# Fitting a helical minibinder to MraZ

How can a small helical protein grip a surface made largely of loops? The site on MraZ, a transcriptional regulator from Novosphingobium, mixes greasy side chains with exposed backbone and charged groups. A binder has to cover the nonpolar patches without leaving polar atoms stripped of water and short of partners.

Target sequence: MTGFPVIYMGQGFSPKGDKERFVLPADIRKIVSEASGNLTEMLVAKHEEWDCLIACGTSYSQQLADEIRAEHAAAMANGLPSQRSKRALLFGSLVKVNFDGSGRFILPQHLKQQARISDSIYIHGTLDYFTIWSPDVLNEQTGPEWIGPQASCASFAATGGGRGRK

Starting binder: GEAQLRIELRKAYEYFKTFTVPKLKMGLPTLERYLRDWQNADDAGSEYGRYMIALTKGYIAITKELIREKEAQ

The two are predicted to dock like this:
């Protein structure tokens, strides 16, 4: 489907399991696999503003490139500053992370350190990628937009981490 | 809840607004498939399931409205 971006929908919580692995929520796993040509792989990078990670399917590389070009063209047409240089740095920071059929994966150590991840993660689908948070870091955020994700994280943590593989 | 839904739909409107009409039209079948998936999930009746259904319906409504607005210009 050329043109329309992948929309990542789903939320979940994963404690760190055996072999330092975390687990994708089933809905996110399905979407990201579809977005990765039906392979069990994703792209992950540090978020530009927050101490969390972004993650997406491998098709995101082309989607992001298209969005950068469109934003740049619109900014130039209107005489406005472009975010092209900043977004290109994000593009270059994406690293491939594989997951198994159940959605289990290992985060590279440098990404865990950058996002202050230790014992557990919260996964939250957004429009064009999903985010991976330390619950402690998520709970540090202030403002009304964070109340929902914070409540969701607590709810999924209490129920043992959300949906498994289907 | 309702406040979270409004915040997320505002974000979706601002994001989808940047798309062309053909891109928006191509997205509707995908969003409608997501809606069916959430409606058919075992936890569709849960607070989480109801929220995700409402969010997906909102995405669809925004997409349709943007198509109408952009075609009227």
């Amino acid at each position: 489907m050329t043109g329309f971006p992948v929309i990542y929908m789903g939320q979940g919580f994963s404690p760190k399991g055996d072999k330092e692995r975390f687990v994708l929520p089933a809905d996110i796993r399905k979407i990201v696999s579809e977005a990765s040509g039906n392979l069990t792989e994703m792209l992950v990078a540090k978020h530009e503003e927050w101490d969390c990670l972004i993650a997406c399917g491998t098709s995101y590389s082309q989607q992001l490139a298209d969005e950068i070009r469109a934003e740049h063209a619109a900014a130039m047409a209107n005489g406005l500053p472009s975010q092209r240089s900043k977004r290109a740095l994000l593009f270059g920071s994406l690293v491939k992370v594989n997951f198994d059929g159940s959605g289990r994966f290992i985060l590279p150590q440098h990404l865990k350190q950058q996002a202050r991840i230790s014992d557990s993660i919260y996964i939250h689908g957004t429009l064009d990628y999903f985010t991976i948070w330390s619950p402690d870091v998520l709970n540090e955020q202030t403002g009304p937009e964070w109340i929902g994700p914070q409540a969701s994280c607590a709810s999924f943590a209490a129920t043992g981490g959300g949906r498994g593989r289907k | 809840g309702e406040a979270q839904l409004r915040i997320e739909l505002r974000k979706a409107y601002e994001y989808f607004k940047t798309f062309t009409v053909p891109k928006l039209k191509m997205g509707l079948p995908t969003l409608e498939r997501y809606l069916r998936d959430w409606q058919n999930a075992d936890d569709a009746g849960s607070e989480y399931g109801r929220y995700m259904i409402a969010l997906t319906k909102g995405y669809i409504a925004i997409t349709k409205e943007l198509i109408r607005e952009k075609e009227a210009q």

All structures and binding effects here come from computation, not from experiment. Each candidate applies one or more swaps to the working design, the best binder so far, and is compared with it. Swaps always name binder residues.

## The helix faces around target I7, M9 and L127

How does K11A rate: does it help, hurt or make no difference?

Prediction: It makes essentially no difference. Binder K11, on helix 1, only grazes target L127, and alanine does the same. Binder W38 loses contact with target M9, at no apparent cost. The lysine seems to contribute little, and the working design is unchanged.

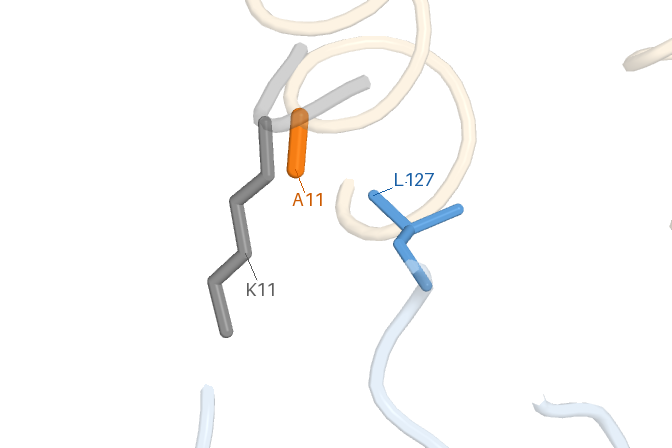
K11A near target L127, with the old side chain in gray, the new one in orange and target residues in blue. The close-ups each come from a single predicted structure, whose polar contacts are dashed; a bond that most other predictions lack is treated as absent in the text.

How is binding affected by W38Y/M52Q?

Prediction: Positively. On helix 2, binder W38 lies against target M9, G10, D27 and R163. Tyrosine keeps M9 and D27 and adds a hydrogen bond to D27. On helix 3, binder M52 rests on target M9, whereas glutamine only brushes M9, G10, Q11 and D27. Binder Y48 also gains a hydrogen bond to target D27.

Better partners for that carboxylate plausibly explain the gain, though neither swap can be credited alone. Both enter the working design.

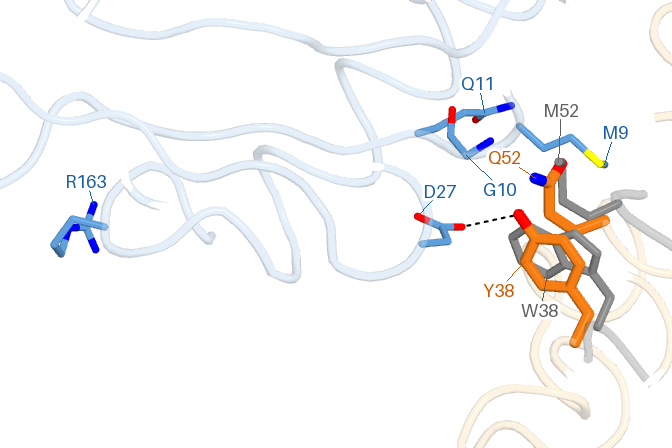
W38Y/M52Q with target M9, G10, Q11, D27 and R163.

Which way does affinity move with K11R?

Prediction: Nowhere; it stays about level. Binder K11 skims target L127 and E145, while arginine settles more fully against L127 but forms no salt bridge with E145. As with alanine, the position seems to matter little, so K11 stays.

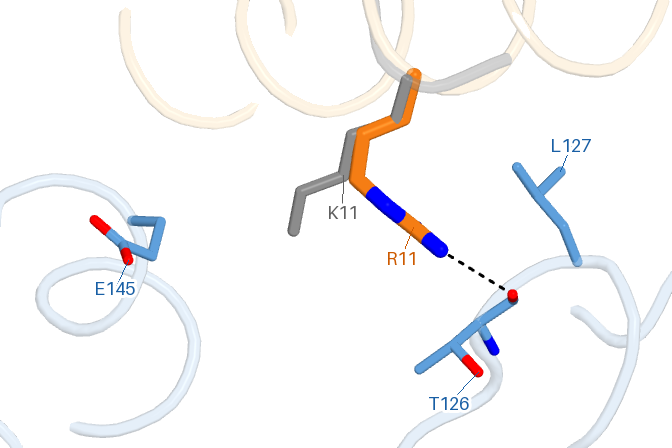
K11R with target T126, L127 and E145.

Does Y34R help, hurt or leave binding alone?

Prediction: It hurts badly. Binder Y34, on helix 2, hydrogen-bonds to the backbone of target I7 and nestles against I7, M9 and I31. With arginine, no reliable bound arrangement emerges. A flexible, charged chain is probably a poor substitute for a ring among these nonpolar residues. Y34 is kept.

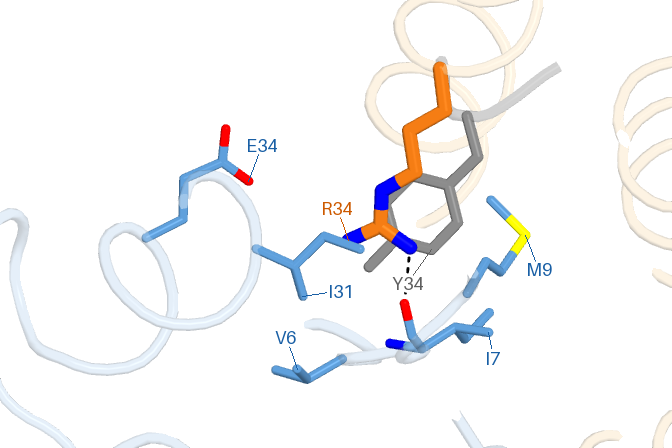
Y34R with target V6, I7, M9, I31 and E34.

## Helix 2 and its neighbors along the target's N-terminal loop

What does K23Y/L31D do to binding?

Prediction: It weakens it sharply. Both positions are on helix 2, where binder K23 lies along target G3, F4 and P5, and binder L31 just reaches target I7. The candidate has no dependable pose, so its contacts cannot be read. Aspartate may disturb a nonpolar environment, or tyrosine may crowd the loop. Neither swap is adopted.

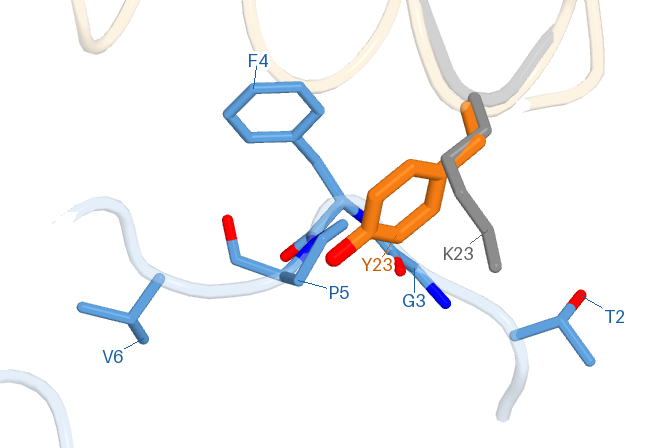
K23Y, with the variant laid onto the earlier design's pose, beside target T2, G3, F4, P5 and V6.

In which direction does G27L shift affinity?

Prediction: Upward. Binder G27, on helix 2, has no side chain and makes only glancing contact with target F4. Leucine reaches target P5 and I7. Nearby, binder Y15 gains target I7 and binder M26 gains P5, while binder F19 loses P5 and binder K23 loses G3.

Leucine likely fills a nonpolar gap, and it generally suits a helix better than glycine does. L27 joins the working design.

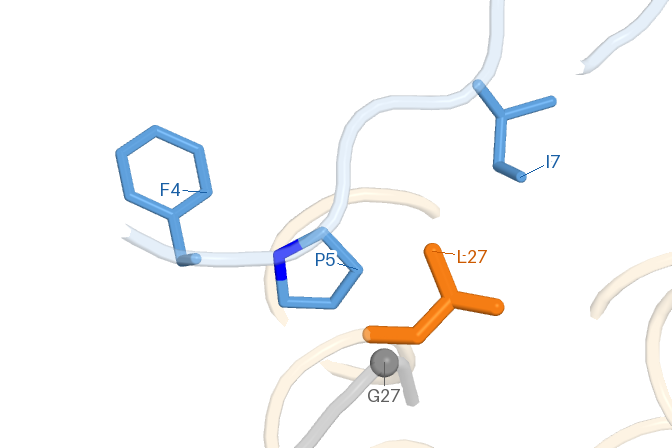
G27L with target F4, P5 and I7.

Is Y34F/Q52V helpful, harmful or neutral?

Prediction: Very harmful. Phenylalanine keeps the ring of binder Y34 but lacks the hydroxyl for bonding to the target I7 backbone. Valine replaces binder Q52 with a branched, nonpolar group near target Q11 and D27. No convincing pose results. The missing hydroxyl is a reasonable suspect, but valine could also be responsible. Both swaps are dropped.

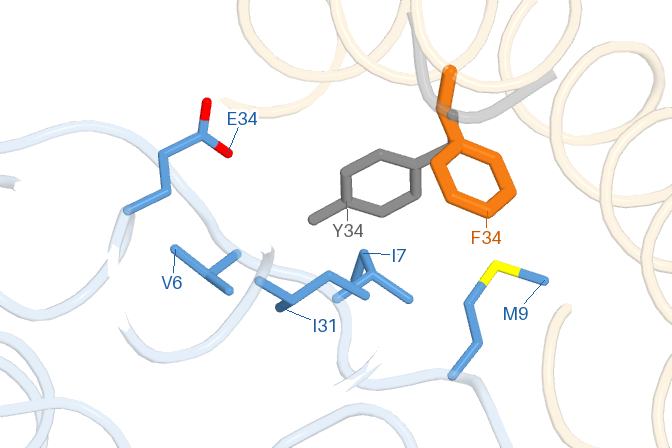
Y34F, with the variant laid onto the earlier design's pose, beside target V6, I7, M9, I31 and E34.

How does binding respond to Y34R/T56L?

Prediction: Negatively. Here binder R34 keeps the hydrogen bond to the target I7 backbone and the contact with I31, but gives up the ring's packing against I7 and M9. On helix 3, L56 presses against target M9, which T56 hardly reaches. Binder Q52 gains M9 and F19 regains target P5, but binder L55 and Y59 lose M9, and the salt bridge from binder R33 to target E34 disappears.

The backbone bond alone appears insufficient. The drop is milder than with Y34R earlier, but L27 is now present too, so L56 cannot claim the difference. The working design stands.

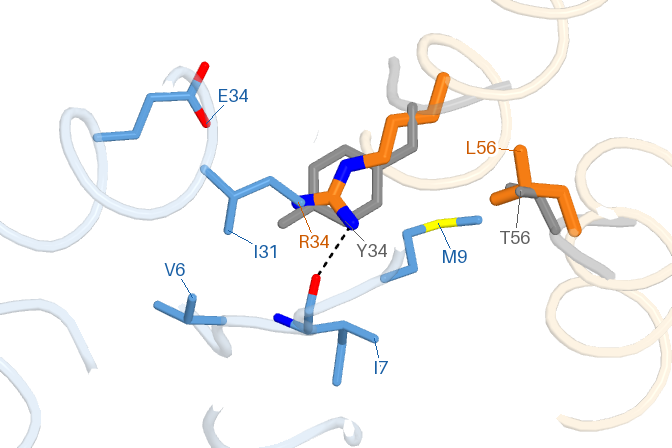
Y34R/T56L with target V6, I7, M9, I31 and E34.

## The rim and the flank at target L127

Where does affinity go with N40D/E47P?

Prediction: It stays roughly put. Binder positions 40, on helix 2, and 47, on helix 3, make no lasting contact with the target before or after. Proline can disrupt a helix, but seems tolerated here. The pair is not carried forward.

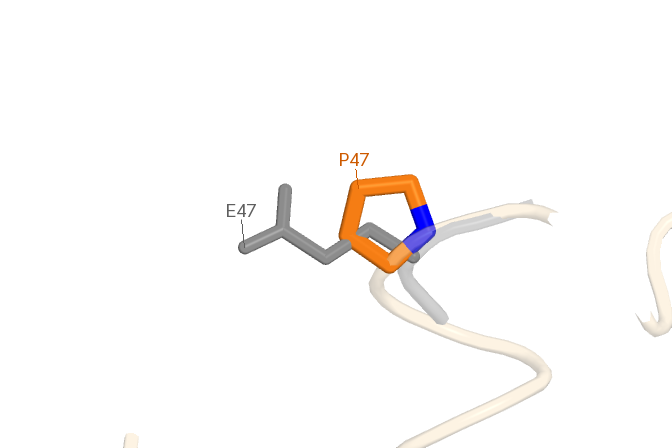
E47P, with no target residue close enough to draw.

How does F19Y/Y59E rate?

Prediction: It hurts severely. Binder F19, in a loop, lightly touches target I7, while binder Y59, on helix 3, covers target M9 and L127. The candidate yields no trustworthy pose. Putting a carboxylate against those greasy side chains is the likelier problem, though the added hydroxyl at 19 is not tested separately. The working design keeps both original residues.

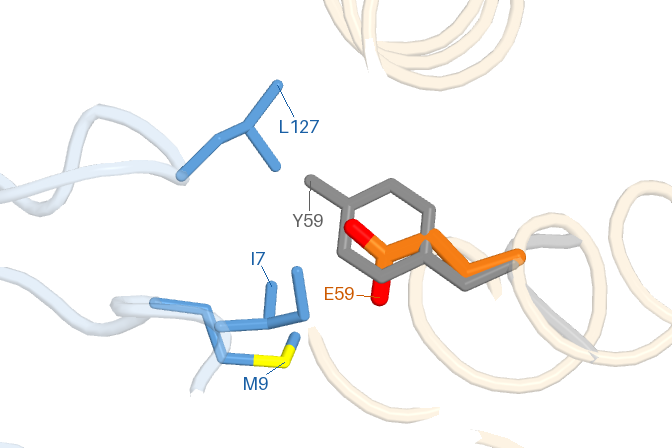
Y59E, with the variant laid onto the earlier design's pose, beside target I7, M9 and L127.

How is binding affected by Q4N/Y15S?

Prediction: It isn't, really. On helix 1, binder Q4 meets target G148, and binder Y15 spans target I7, L127 and D128. Asparagine only grazes G148, serine scarcely reaches L127 and D128, and binder K23 loses target P5. The contacts do not explain why shedding so much costs so little, a reminder that touching is not the same as contributing. The working design is unchanged.

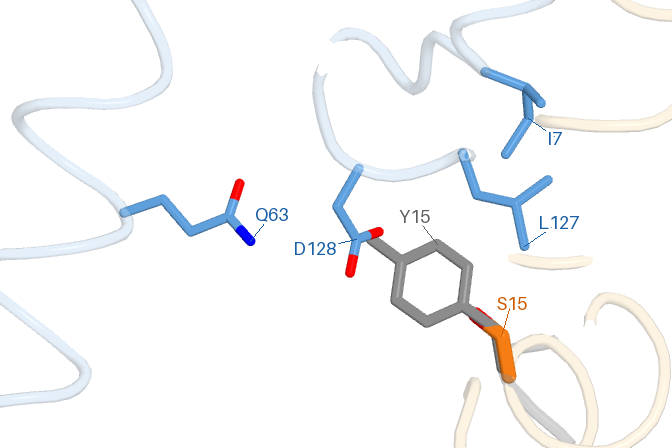
Y15S with target I7, Q63, L127 and D128.

Which way does N40D alone move affinity?

Prediction: Neither way, to speak of. Like asparagine, aspartate at binder position 40 finds no steady partner on the target, so the new charge presumably stays in water. N40 remains.

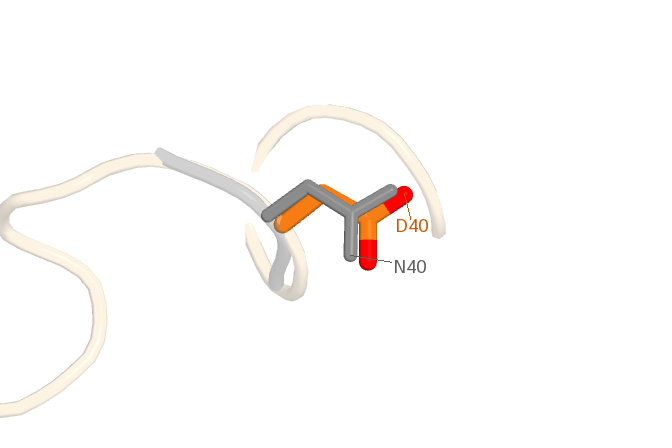
N40D, with no target residue near enough to show.

## From target P5 across to Q11 and G148

Does T30I/T56A help, hurt or do neither?

Prediction: It hurts greatly. Binder T30, on helix 2, brushes target F4 and P5, and binder T56 brushes target M9. Neither replacement holds a steady contact, the binder shifts on the target, and binder Y15 loses target I7. Such faint original contacts do not explain so large a loss; one or both threonines may help position the helices. Both are retained.

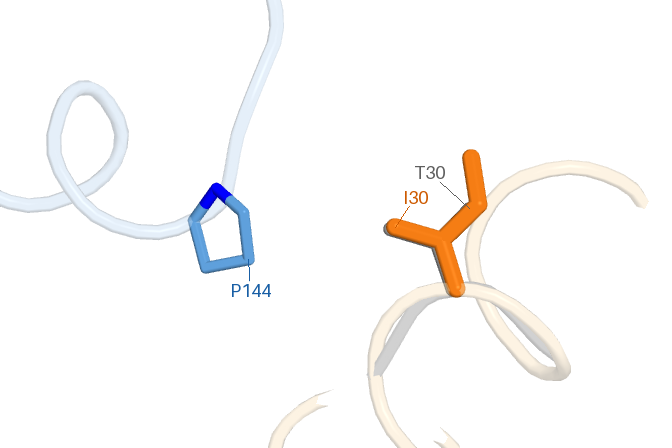
T30I, with the old binder laid onto the new pose, near target P144.

What happens to binding with Y34W?

Prediction: It suffers heavily. Tryptophan is aromatic, but it is bulkier than binder Y34 and carries its hydrogen-bond donor in a different place. No credible pose is found. Together with the arginine and phenylalanine candidates, this suggests that the spot among target I7, M9 and I31 needs both tyrosine's shape and its hydroxyl. Y34 stays.

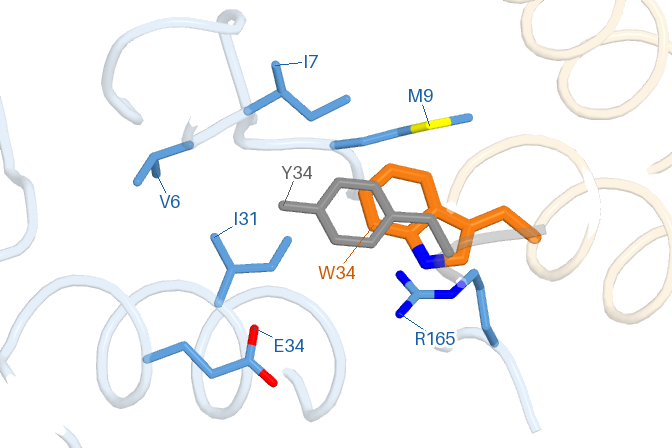
Y34W with target V6, I7, M9, I31, E34 and R165.

In which direction does affinity move with Q4S/K11R?

Prediction: It holds about steady. Serine loosens binder Q4's contact with target G148, and R11, like K11, only skims target L127. Binder I7 picks up target P144, while binder Y15 loses target I7. This stretch of helix 1 again looks permissive, and neither swap is kept.

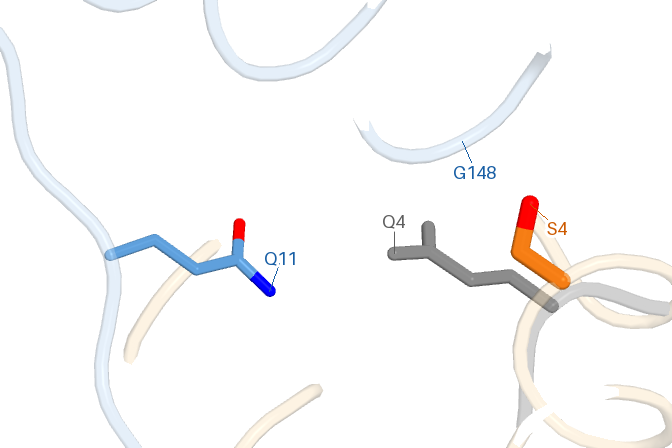
Q4S with target Q11 and G148.

Is Y48D a help, a hindrance or neutral?

Prediction: A major hindrance. Binder Y48, on helix 3, hydrogen-bonds to target D27 and the Q11 backbone, and lies against Q11, F156 and R163. Aspartate retains only F156. Binder Y38 gains target R163 and binder Q52 bonds to target Q11, evidently without making up the loss. Aspartate is probably too short to span the site, and may be repelled by target D27. Y48 stays.

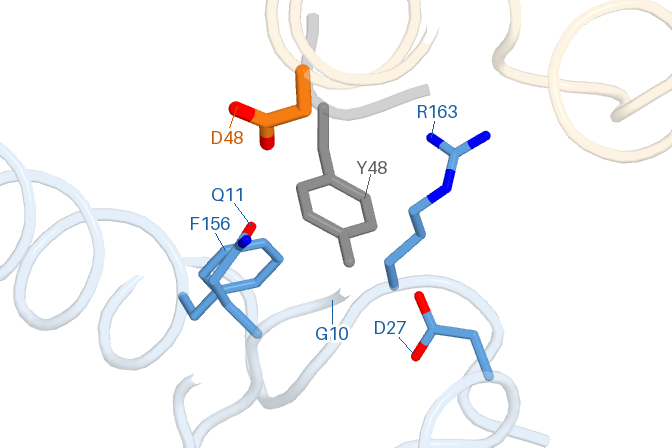
Y48D with target G10, Q11, D27, F156 and R163.

How does L9N affect binding?

Prediction: Hardly at all. Binder position 9, on helix 1, has no persistent target contact as either leucine or asparagine, which fits the lack of effect. The working design keeps L9.

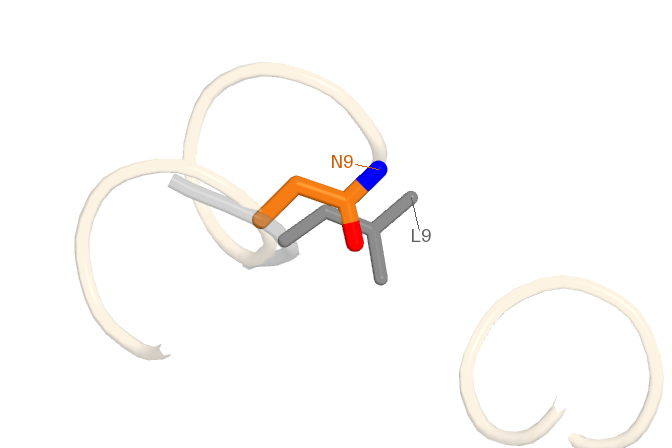
L9N, with no target residue within drawing range.

## The interface as a whole

The best design carries G27L/W38Y/M52Q. It is predicted to bind far better than the starting binder, with a confidently modelled interface.

Final binder: GEAQLRIELRKAYEYFKTFTVPKLKMLLPTLERYLRDYQNADDAGSEYGRYQIALTKGYIAITKELIREKEAQ

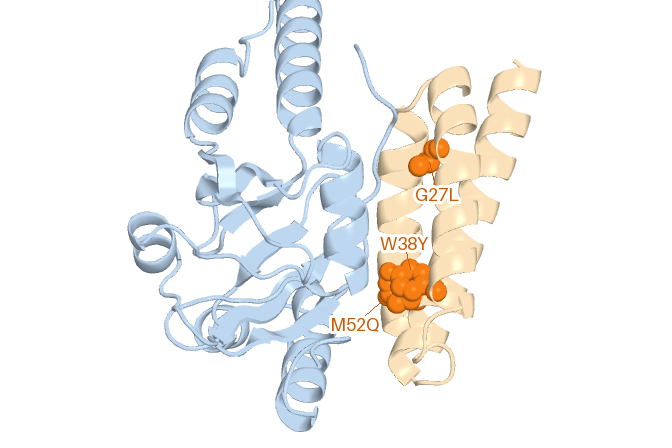
The final complex, with the target in pale blue, the binder in pale orange and the side chains that differ from the start as orange spheres.

What does MraZ want from a binder? The predictions favor nonpolar cover for target P5, I7, M9 and L127, supplied by binder L27, Y34, L55 and Y59, with hydrogen bonds alongside. Tyrosine is favored at binder position 34, where it meets the target I7 backbone, and at 48, where it links the target Q11 backbone and D27. Binder Y38 also bonds to target D27 and is favored in combination with Q52. Salt bridges from binder R33 to target E34 and from binder D43 to target R163 complete the model, though neither is tested directly.

Binder positions 4, 9, 11, 15, 40 and 47 tolerate the swaps tried, with no clear predicted gain. The predictions argue against arginine or tryptophan at 34 and aspartate at 48. On the weaker evidence of paired swaps, they also favor keeping acidic side chains out of positions 31 and 59, and leaving binder T30 and T56 in place.